Q: A tryptophan sits in a loop at this site on 2-phospho-L-lactate guanylyltransferase from unclassified Acidobacteriota. How does the starting minibinder meet it?

Target: MKTVLLPVKAFGSAKRRLAPVCDEETRAGLACAMLSDVLRALSRTRGPERIIVFTAADEVTHMARSFGFEVMIERSVEGHSAAVNRIVSELLPNASRILSIASDLPRLAPTDIDFVMEAAADPITLIPSQDWTGTNGVVFIPPAHIVMEYGEGSFRRHLSKASAAGYPSDILNVPGIAFDIDMPRDLQAFLDDPLKDSETWRYLSGRLSR

Starting binder: SFKFKVKFLPLPKGATQESREEYERRHQEFAKAMRKFAENGSDKDYKATEKASKKFVKLYAEIRAKYGQ

The predicted pose of the binder on its target:
């Protein structure tokens, strides 16, 4: 079963690197708007056979269910990355492939997901962030598995893990997945060339321009 | 001994042969730099990859803006 896993943190803890330019309420609202855009894009995909939102946050659960998505509840205190790695391991035996993808992708298109689901051919596929320091997506083709360690420098770290495990890898540069809003410069880049039909743009234009 | 391939989205169908050739040149430059970074992990190789990535992403965005409609 071609599976997409969308791990999502609570909005209140989101986007801390934007604190210099956004108050806490704006950061939470931005995270919510970006999630709405990601969920809408996922609802329009054709390739995935199963889409799972993985979260501990009730408001995320409510949003995901309103789109008709399956929700798996994060019940662990082990930390978000460890919880994501555990759920990937549990899903692998029943999947033909799993895409784990970030939730802060305001430029995500359905065709980006459909492309990834078809183009990933090696046991491990990495989808880096725009600056190539982070990882915004990973595709696992069973039985291949690596333990993900997100954060700065994660792209090379994941390449090294795949190599150490003996897995050949694909690297997919997918602009709609590569672009995430994490730093003030990312926010400015989005505002300079916005997707005006996005919830992210509606939220930011109403919040910041006033 | 890193075994990987770098793949990108197809160019728009309307892209000229000249644009496709420039895309291929920048793609090869970027992939070469990225392989060195993956193998060595040095700050020098990271900076070379970042520079090549910025050039390539800019070109790709320009091609899509010009021919993606």
């Amino acid at each position: 079963m071609k599976t997409v896993l969308l791990p999502v943190k609570a909005f209140g803890s989101a986007k801390r690197r934007l604190a210099p330019v956004c108050d806490e309420e704006t950061r939470a609202g931005l995270a919510c708007a970006m999630l709405s855009d990601v969920l809408r894009a996922l609802s329009r995909t054709r390739g995935p056979e199963r889409i799972i939102v993985f979260t501990a946050a009730d408001e995320v659960t409510h949003m995901a269910r309103s789109f008709g998505f399956e929700v798996m509840i994060e019940r662990s205190v082990e930390g978000h990355s460890a919880a994501v790695n555990r759920i990937v391991s549990e899903l692998l035996p029943n999947a033909s492939r799993i895409l784990s993808i970030a939730s802060d992708l305001p430029r995500l298109a359905p065709t980006d997901i459909d492309f990834v689901m078809e183009a990933a051919a090696d046991p491990i596929t990495l989808i880096p962030s725009q600056d190539w320091t982070g990882t915004n997506g990973v595709v696992f083709i069973p039985p291949a598995h690596i333990v993900m360690e997100y954060g700065e420098g994660s792209f090379r770290r994941h390449l090294s893990k795949a190599s150490a495990a003996g897995y050949p890898s694909d690297i997919l540069n997918v602009p709609g997945i590569a672009f995430d809003i994490d730093m003030p410069r990312d926010l400015q880049a989005f505002l300079d060339d916005p997707l005006k039909d996005s919830e992210t743009w509606r939220y930011l234009s109403g919040r910041l321009s006033r | 001994s890193f075994k990987f391939k770098v793949k990108f989205l197809p160019l728009p169908k309307g892209a000229t042969q000249e644009s496709r050739e420039e895309y291929e040149r920048r793609h090869q430059e970027f992939a070469k730099a990225m392989r060195k970074f993956a193998e060595n992990g040095s700050d020098k190789d990271y900076k070379a990859t970042e520079k090549a990535s910025k050039k390539f992403v800019k070109l790709y965005a320009e091609i899509r803006a010009k021919y993606g409609q």

A: Two binder helices pack against that residue, the target's Trp132, while a binder strand pairs with the target strand running from Ser169 to Asn173. Residues numbered above 100 here are the target's, and the rest belong to the 69-residue binder. All structures and binding effects are computed rather than measured, so they may be mistaken.

Q: What's the likely effect of F30M with M34L?

A: Likely a gain in binding, and this candidate becomes the running best. Both positions lie in the first helix and keep touching Trp132. Leu34 retains Phe155 but loses Ile171, and the Glu39 backbone gains a hydrogen bond to Arg156. A flexible methionine may fit beside the tryptophan better than a rigid ring, though neither substitution can take sole credit.

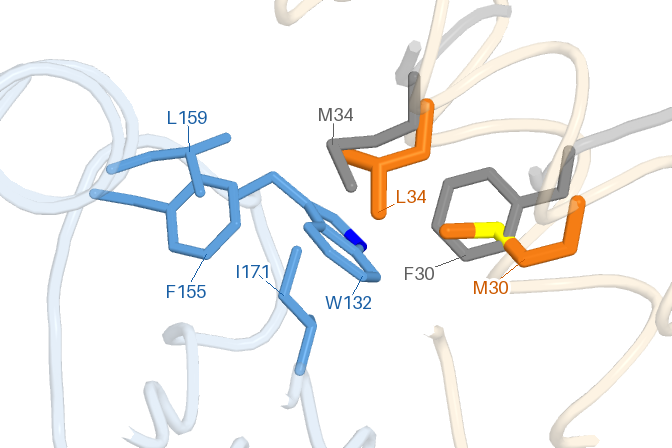
F30M and M34L near Trp132, Phe155 and Ile171, with old side chains gray, new ones orange and target residues blue. Throughout, dashed lines are the polar contacts of just the one model drawn; the text goes by what most predictions agree on, which may be fewer bonds.

Q: Does F37E with Y46H leave binding unchanged?

A: Yes, predicted binding is about the same, so the running best stays. In the first helix, Glu37 only grazes Arg156, giving up phenylalanine's packing there and on Phe155, and backbone hydrogen bonds to Arg156 disappear. In the second helix, His46 keeps Thr133, adds Trp132 and hydrogen bonds to the Asp131 backbone. The gains and losses may cancel.

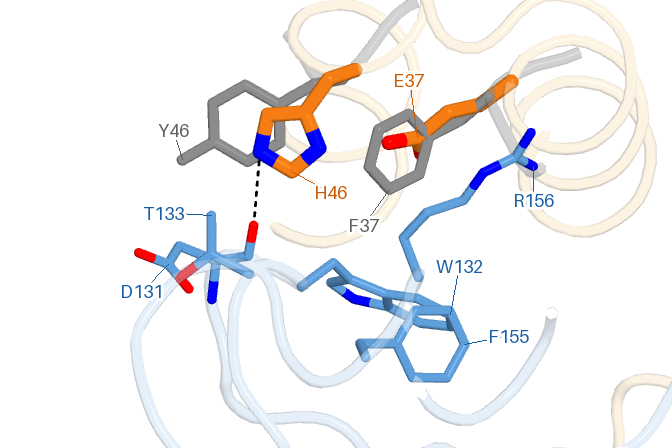
F37E and Y46H with target Asp131, Trp132, Thr133, Phe155 and Arg156.

Q: Does V6F with K7W bring about stronger binding than that of the running best?

A: No, predicted binding weakens sharply, and the pair is dropped. In the strand, Val6 lightly touches Ile171, while Lys7 forms a salt bridge with Asp170, packs against Leu172 and hydrogen bonds to the backbones of Ala119, Ile171 and Asn173. The candidate cannot be placed reliably, so its contacts are unknown. Two bulky rings may disrupt the strand pairing.

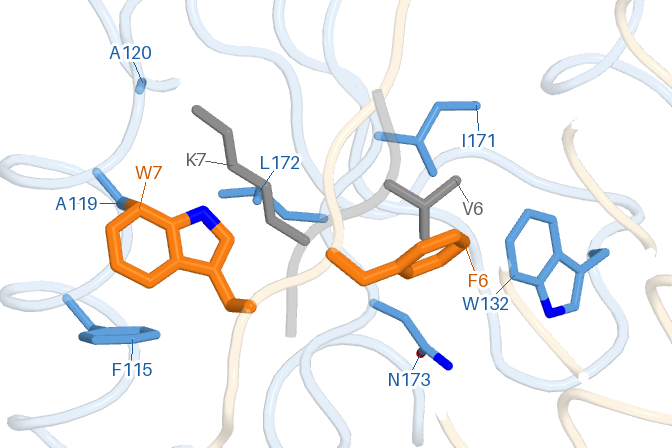
V6F and K7W with target Ala119, Ile171, Leu172 and Asn173.

Q: I only have budget for variants that improve binding. Does K3D qualify?

A: It doesn't; predicted binding is flat, so Lys3 stays. In the loop before the strand, aspartate keeps lysine's contact with Pro168 and its backbone hydrogen bond with Ser169. Neither needs a positive charge, which may explain why the reversal is tolerated.

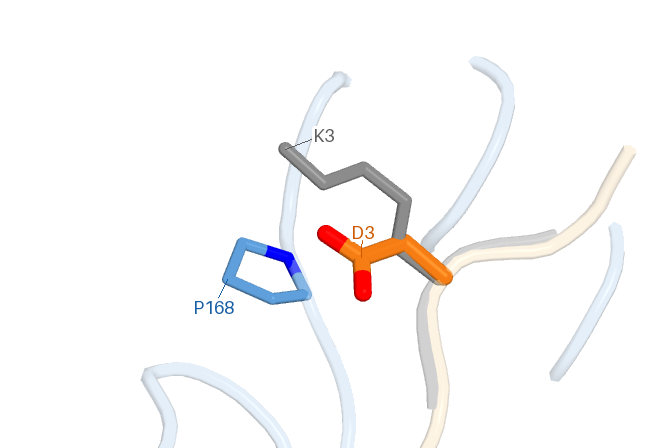
K3D beside target Pro168.

Q: True or false: compared with the running best, K5W changes binding very little.

A: False; modelled binding deteriorates greatly, and Lys5 is kept. This strand lysine pairs its backbone with Ser169 and Ile171 and, at this stage, forms salt bridges with Asp122 and Asp170. With tryptophan, no dependable binding arrangement emerges. A large neutral ring probably suits this acidic strand edge poorly.

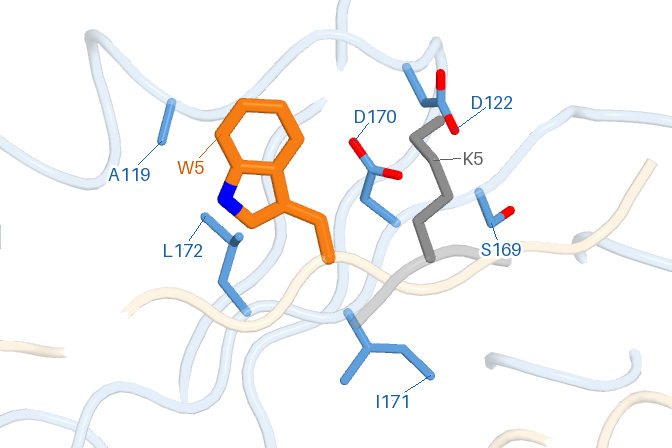
K5W with target Asp122, Ser169, Asp170 and Ile171.

Q: What's the likely effect of F8V?

A: Likely a large gain in binding, making this the running best. Just past the strand, Phe8 rests against Asn173, whereas valine only brushes Asn173 and Phe115. Met30 now reaches Asn173. The smaller side chain may let the binder settle closer, but the contacts alone don't explain so large a gain.

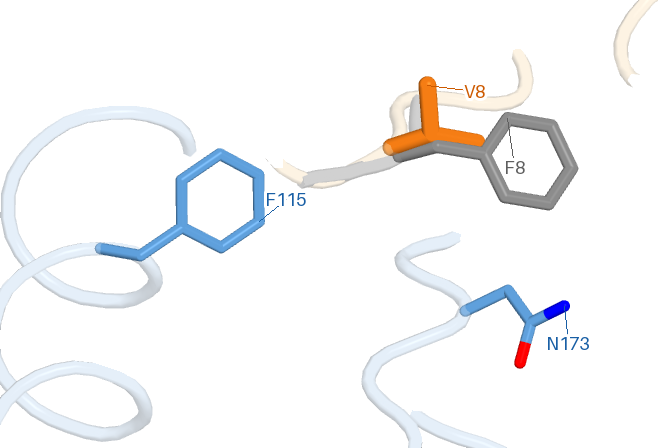
F8V with target Phe115 and Asn173.

Q: Does A38P leave binding unchanged?

A: No, computed binding goes down, so Ala38 stays. The backbone hydrogen bond to Arg156 survives, and Phe37 and Tyr46 even gain packing on Phe155 and Trp132, respectively. The contacts don't account for the loss. Proline lacks a backbone amide hydrogen and may strain the first helix.

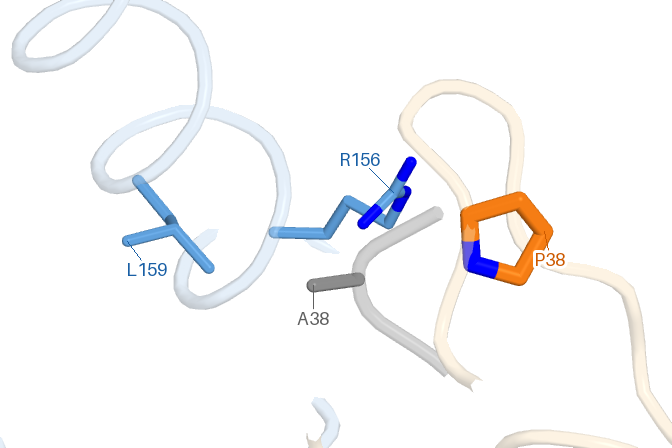
A38P with target Arg156 and Leu159.

Q: Does L9P with F56H bring about stronger binding than that of the running best?

A: Yes, stronger binding is predicted, and both substitutions carry forward. In the loop after the strand, Leu9 packs against Phe115, while Pro9 also reaches Val174 and Pro175. Position 56, in the second helix, skims Asn173 either way. Proline may stiffen the loop against this nonpolar patch, although its share cannot be separated from histidine's.

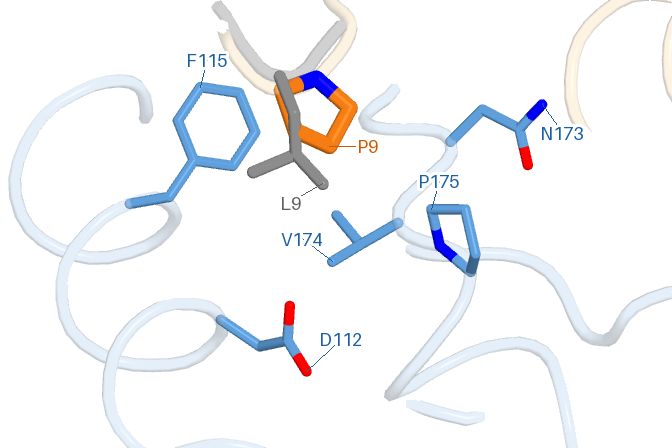
L9P with target Phe115, Val174 and Pro175.

Q: My budget covers only improvements. Does V6L with V57N qualify?

A: It doesn't; expected binding is flat, and neither is kept. Leu6 packs more fully against Ile171 than valine does. In the second helix, Asn57 keeps valine's contact with Pro175 and adds a hydrogen bond to Asn173. His56 also bonds to Asn173, but Ser53 stops doing so, and Tyr46 loses its bond to the Asp131 backbone. This looks like an even trade.

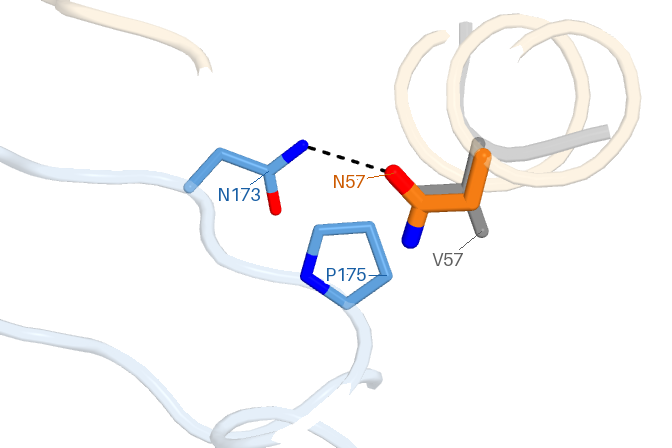
V57N with target Asn173 and Pro175.

Q: True or false: compared with the running best, V6L with K7W changes binding very little.

A: False; predicted binding deteriorates, so the running best stands. Leu6 again settles against Ile171. Trp7 keeps the backbone pairing and the Leu172 contact, but loses the Asp170 salt bridge and the hydrogen bond to Ala119. Those losses plausibly matter, yet this candidate doesn't isolate their cost.

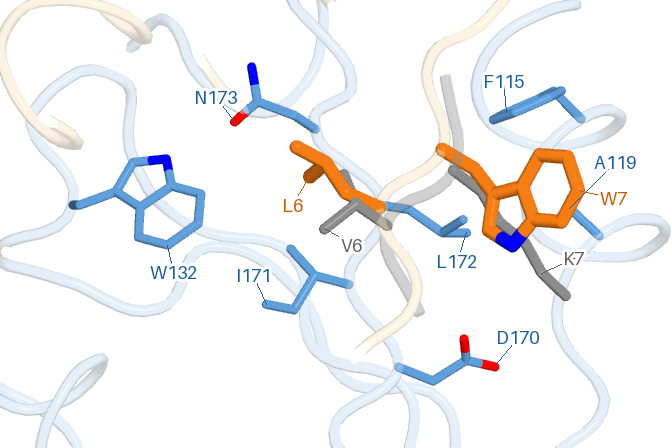
V6L and K7W with target Ala119, Asp170, Ile171 and Leu172.

Q: What's the likely effect of V6L alone?

A: Likely a loss in binding, so Val6 stays. Leucine gains packing on Ile171, and Gly41 and Asp43 pick up polar contacts with Arg156. However, Phe4 loses its packing on Leu159, Lys7 on Asp170 and Met30 on Trp132. Extra bulk here may nudge other residues out of place. The result also suggests that V57N offsets leucine's cost when they come together.

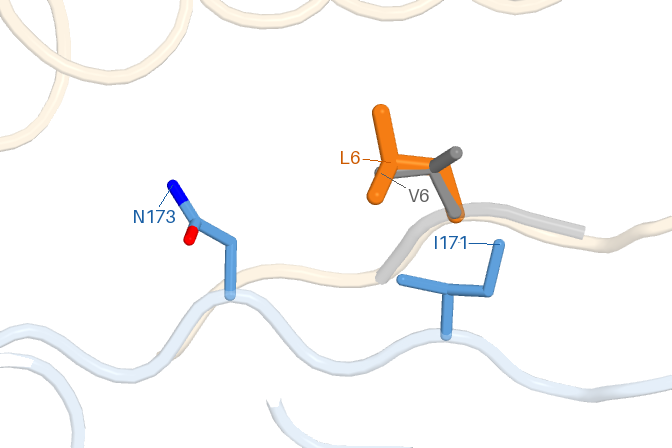
V6L with target Ile171 and Asn173.

Q: Does K5M with L34A leave binding unchanged?

A: No, modelled binding goes down, and the pair is set aside. The binder shifts on the target. Met5 lies against Trp132, Ile171 and Asn173, without lysine's backbone bonds to Ser169 and Ile171. Ala34 keeps Trp132 but misses Phe155 and Ile171, both of which Leu34 touches in the running best. Lost strand pairing, thinner nonpolar packing or both could be responsible.

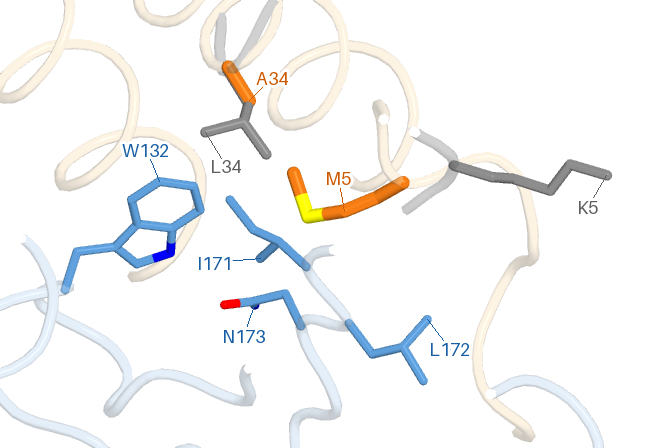
K5M and L34A, with the old binder laid onto the new pose, near target Trp132, Ile171 and Asn173.

Q: Does K3N bring about stronger binding than that of the running best?

A: No; predicted binding roughly matches it, and Lys3 remains. Asparagine preserves the Pro168 contact and the backbone bond with Ser169, just as aspartate does. This position seems to work mainly through its backbone.

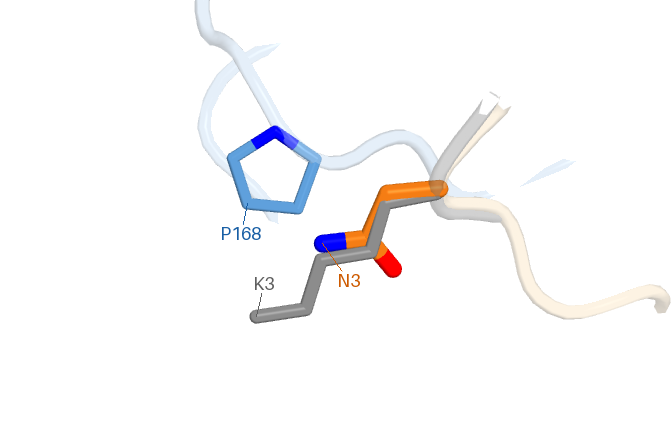
K3N beside target Pro168.

Q: If I pay only for better binding, does M30F with E50M qualify?

A: It doesn't; computed binding falls steeply, and both are rejected. Phe30 touches Trp132 and Asn173 as methionine does, and Met50, in the second helix, keeps glutamate's contact with Asp131. Elsewhere, Tyr46 loses its packing on Trp132, and Ser53 its hydrogen bond to Asn173. A rigid ring may crowd this cluster, or position 50 may prefer a polar residue, but the two effects can't be separated.

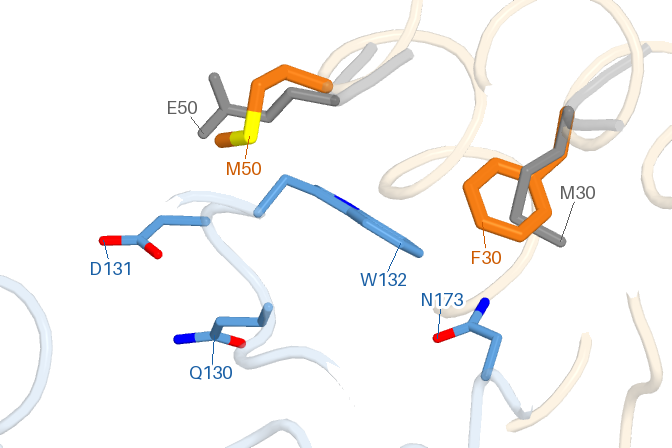
M30F and E50M with target Asp131, Trp132 and Asn173.

Q: True or false: compared with the running best, V6I with F37Y changes binding very little.

A: False; binding is expected to deteriorate, so neither carries forward. Ile6 has only glancing contact with Ile171, like valine, and Tyr37 keeps phenylalanine's packing and backbone hydrogen bond with Arg156. These contacts leave the loss unexplained.

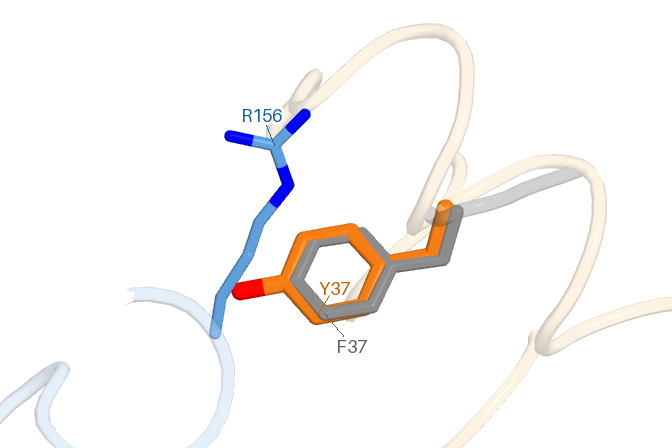
F37Y beside target Arg156.

Q: What's the likely effect of E50H?

A: Likely no real change, so Glu50 stays. Histidine rests against Asp131 just as glutamate does, suggesting that this position doesn't need a negative charge.

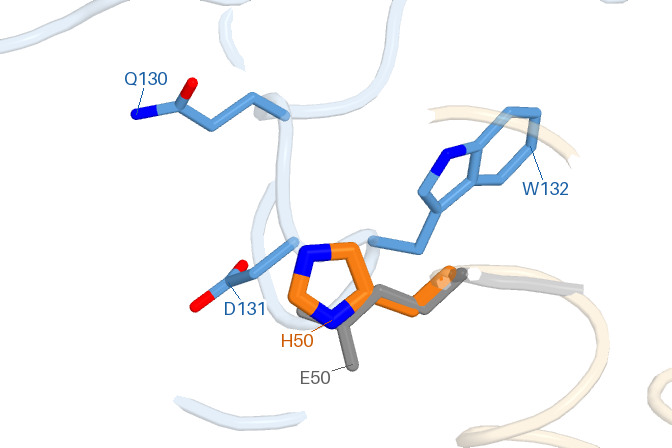
E50H with target Gln130, Asp131 and Trp132.

Q: Which candidate ranks best overall?

A: The one carrying F8V, L9P, F30M, M34L and F56H. It is predicted to bind far better than the start, with a confidently modelled interface.

Final binder: SFKFKVKVPPLPKGATQESREEYERRHQEMAKALRKFAENGSDKDYKATEKASKKHVKLYAEIRAKYGQ

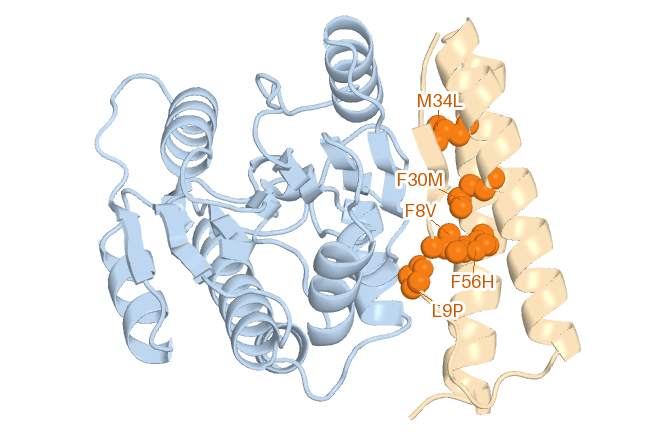
The whole final complex, with the target pale blue, the binder pale orange and side chains that differ from the start as orange spheres.

Q: So what does this target want from a binder?

A: The predictions favor backbone pairing from binder positions 3, 5 and 7 to the target's Ser169, Ile171 and Asn173. Lysine is preferred at 5 and 7, with Lys7 reaching Asp170. Compact valines suit 6 and 8, and Pro9, introduced alongside His56, covers the nonpolar patch of Phe115, Val174 and Pro175.

Around Trp132, they favor the nonpolar pair Met30 and Leu34, with Tyr46 and Ser53 supplying packing and hydrogen bonds. Phe37 and Ala38 hold Arg156 through their backbones, while Phe2 and Phe4 cover Leu159. Positions 3 and 50 tolerate the polar alternatives tried.

They disfavor tryptophan at 5, leucine alone at 6, phenylalanine at 8 and proline at 38. Pairs containing Trp7 also fare worse, as do K5M with L34A, V6I with F37Y and especially M30F with E50M. Overall, the predictions favor side chains that fit without disturbing the strand pairing or the packing around Trp132, even when a larger residue would touch more of the target.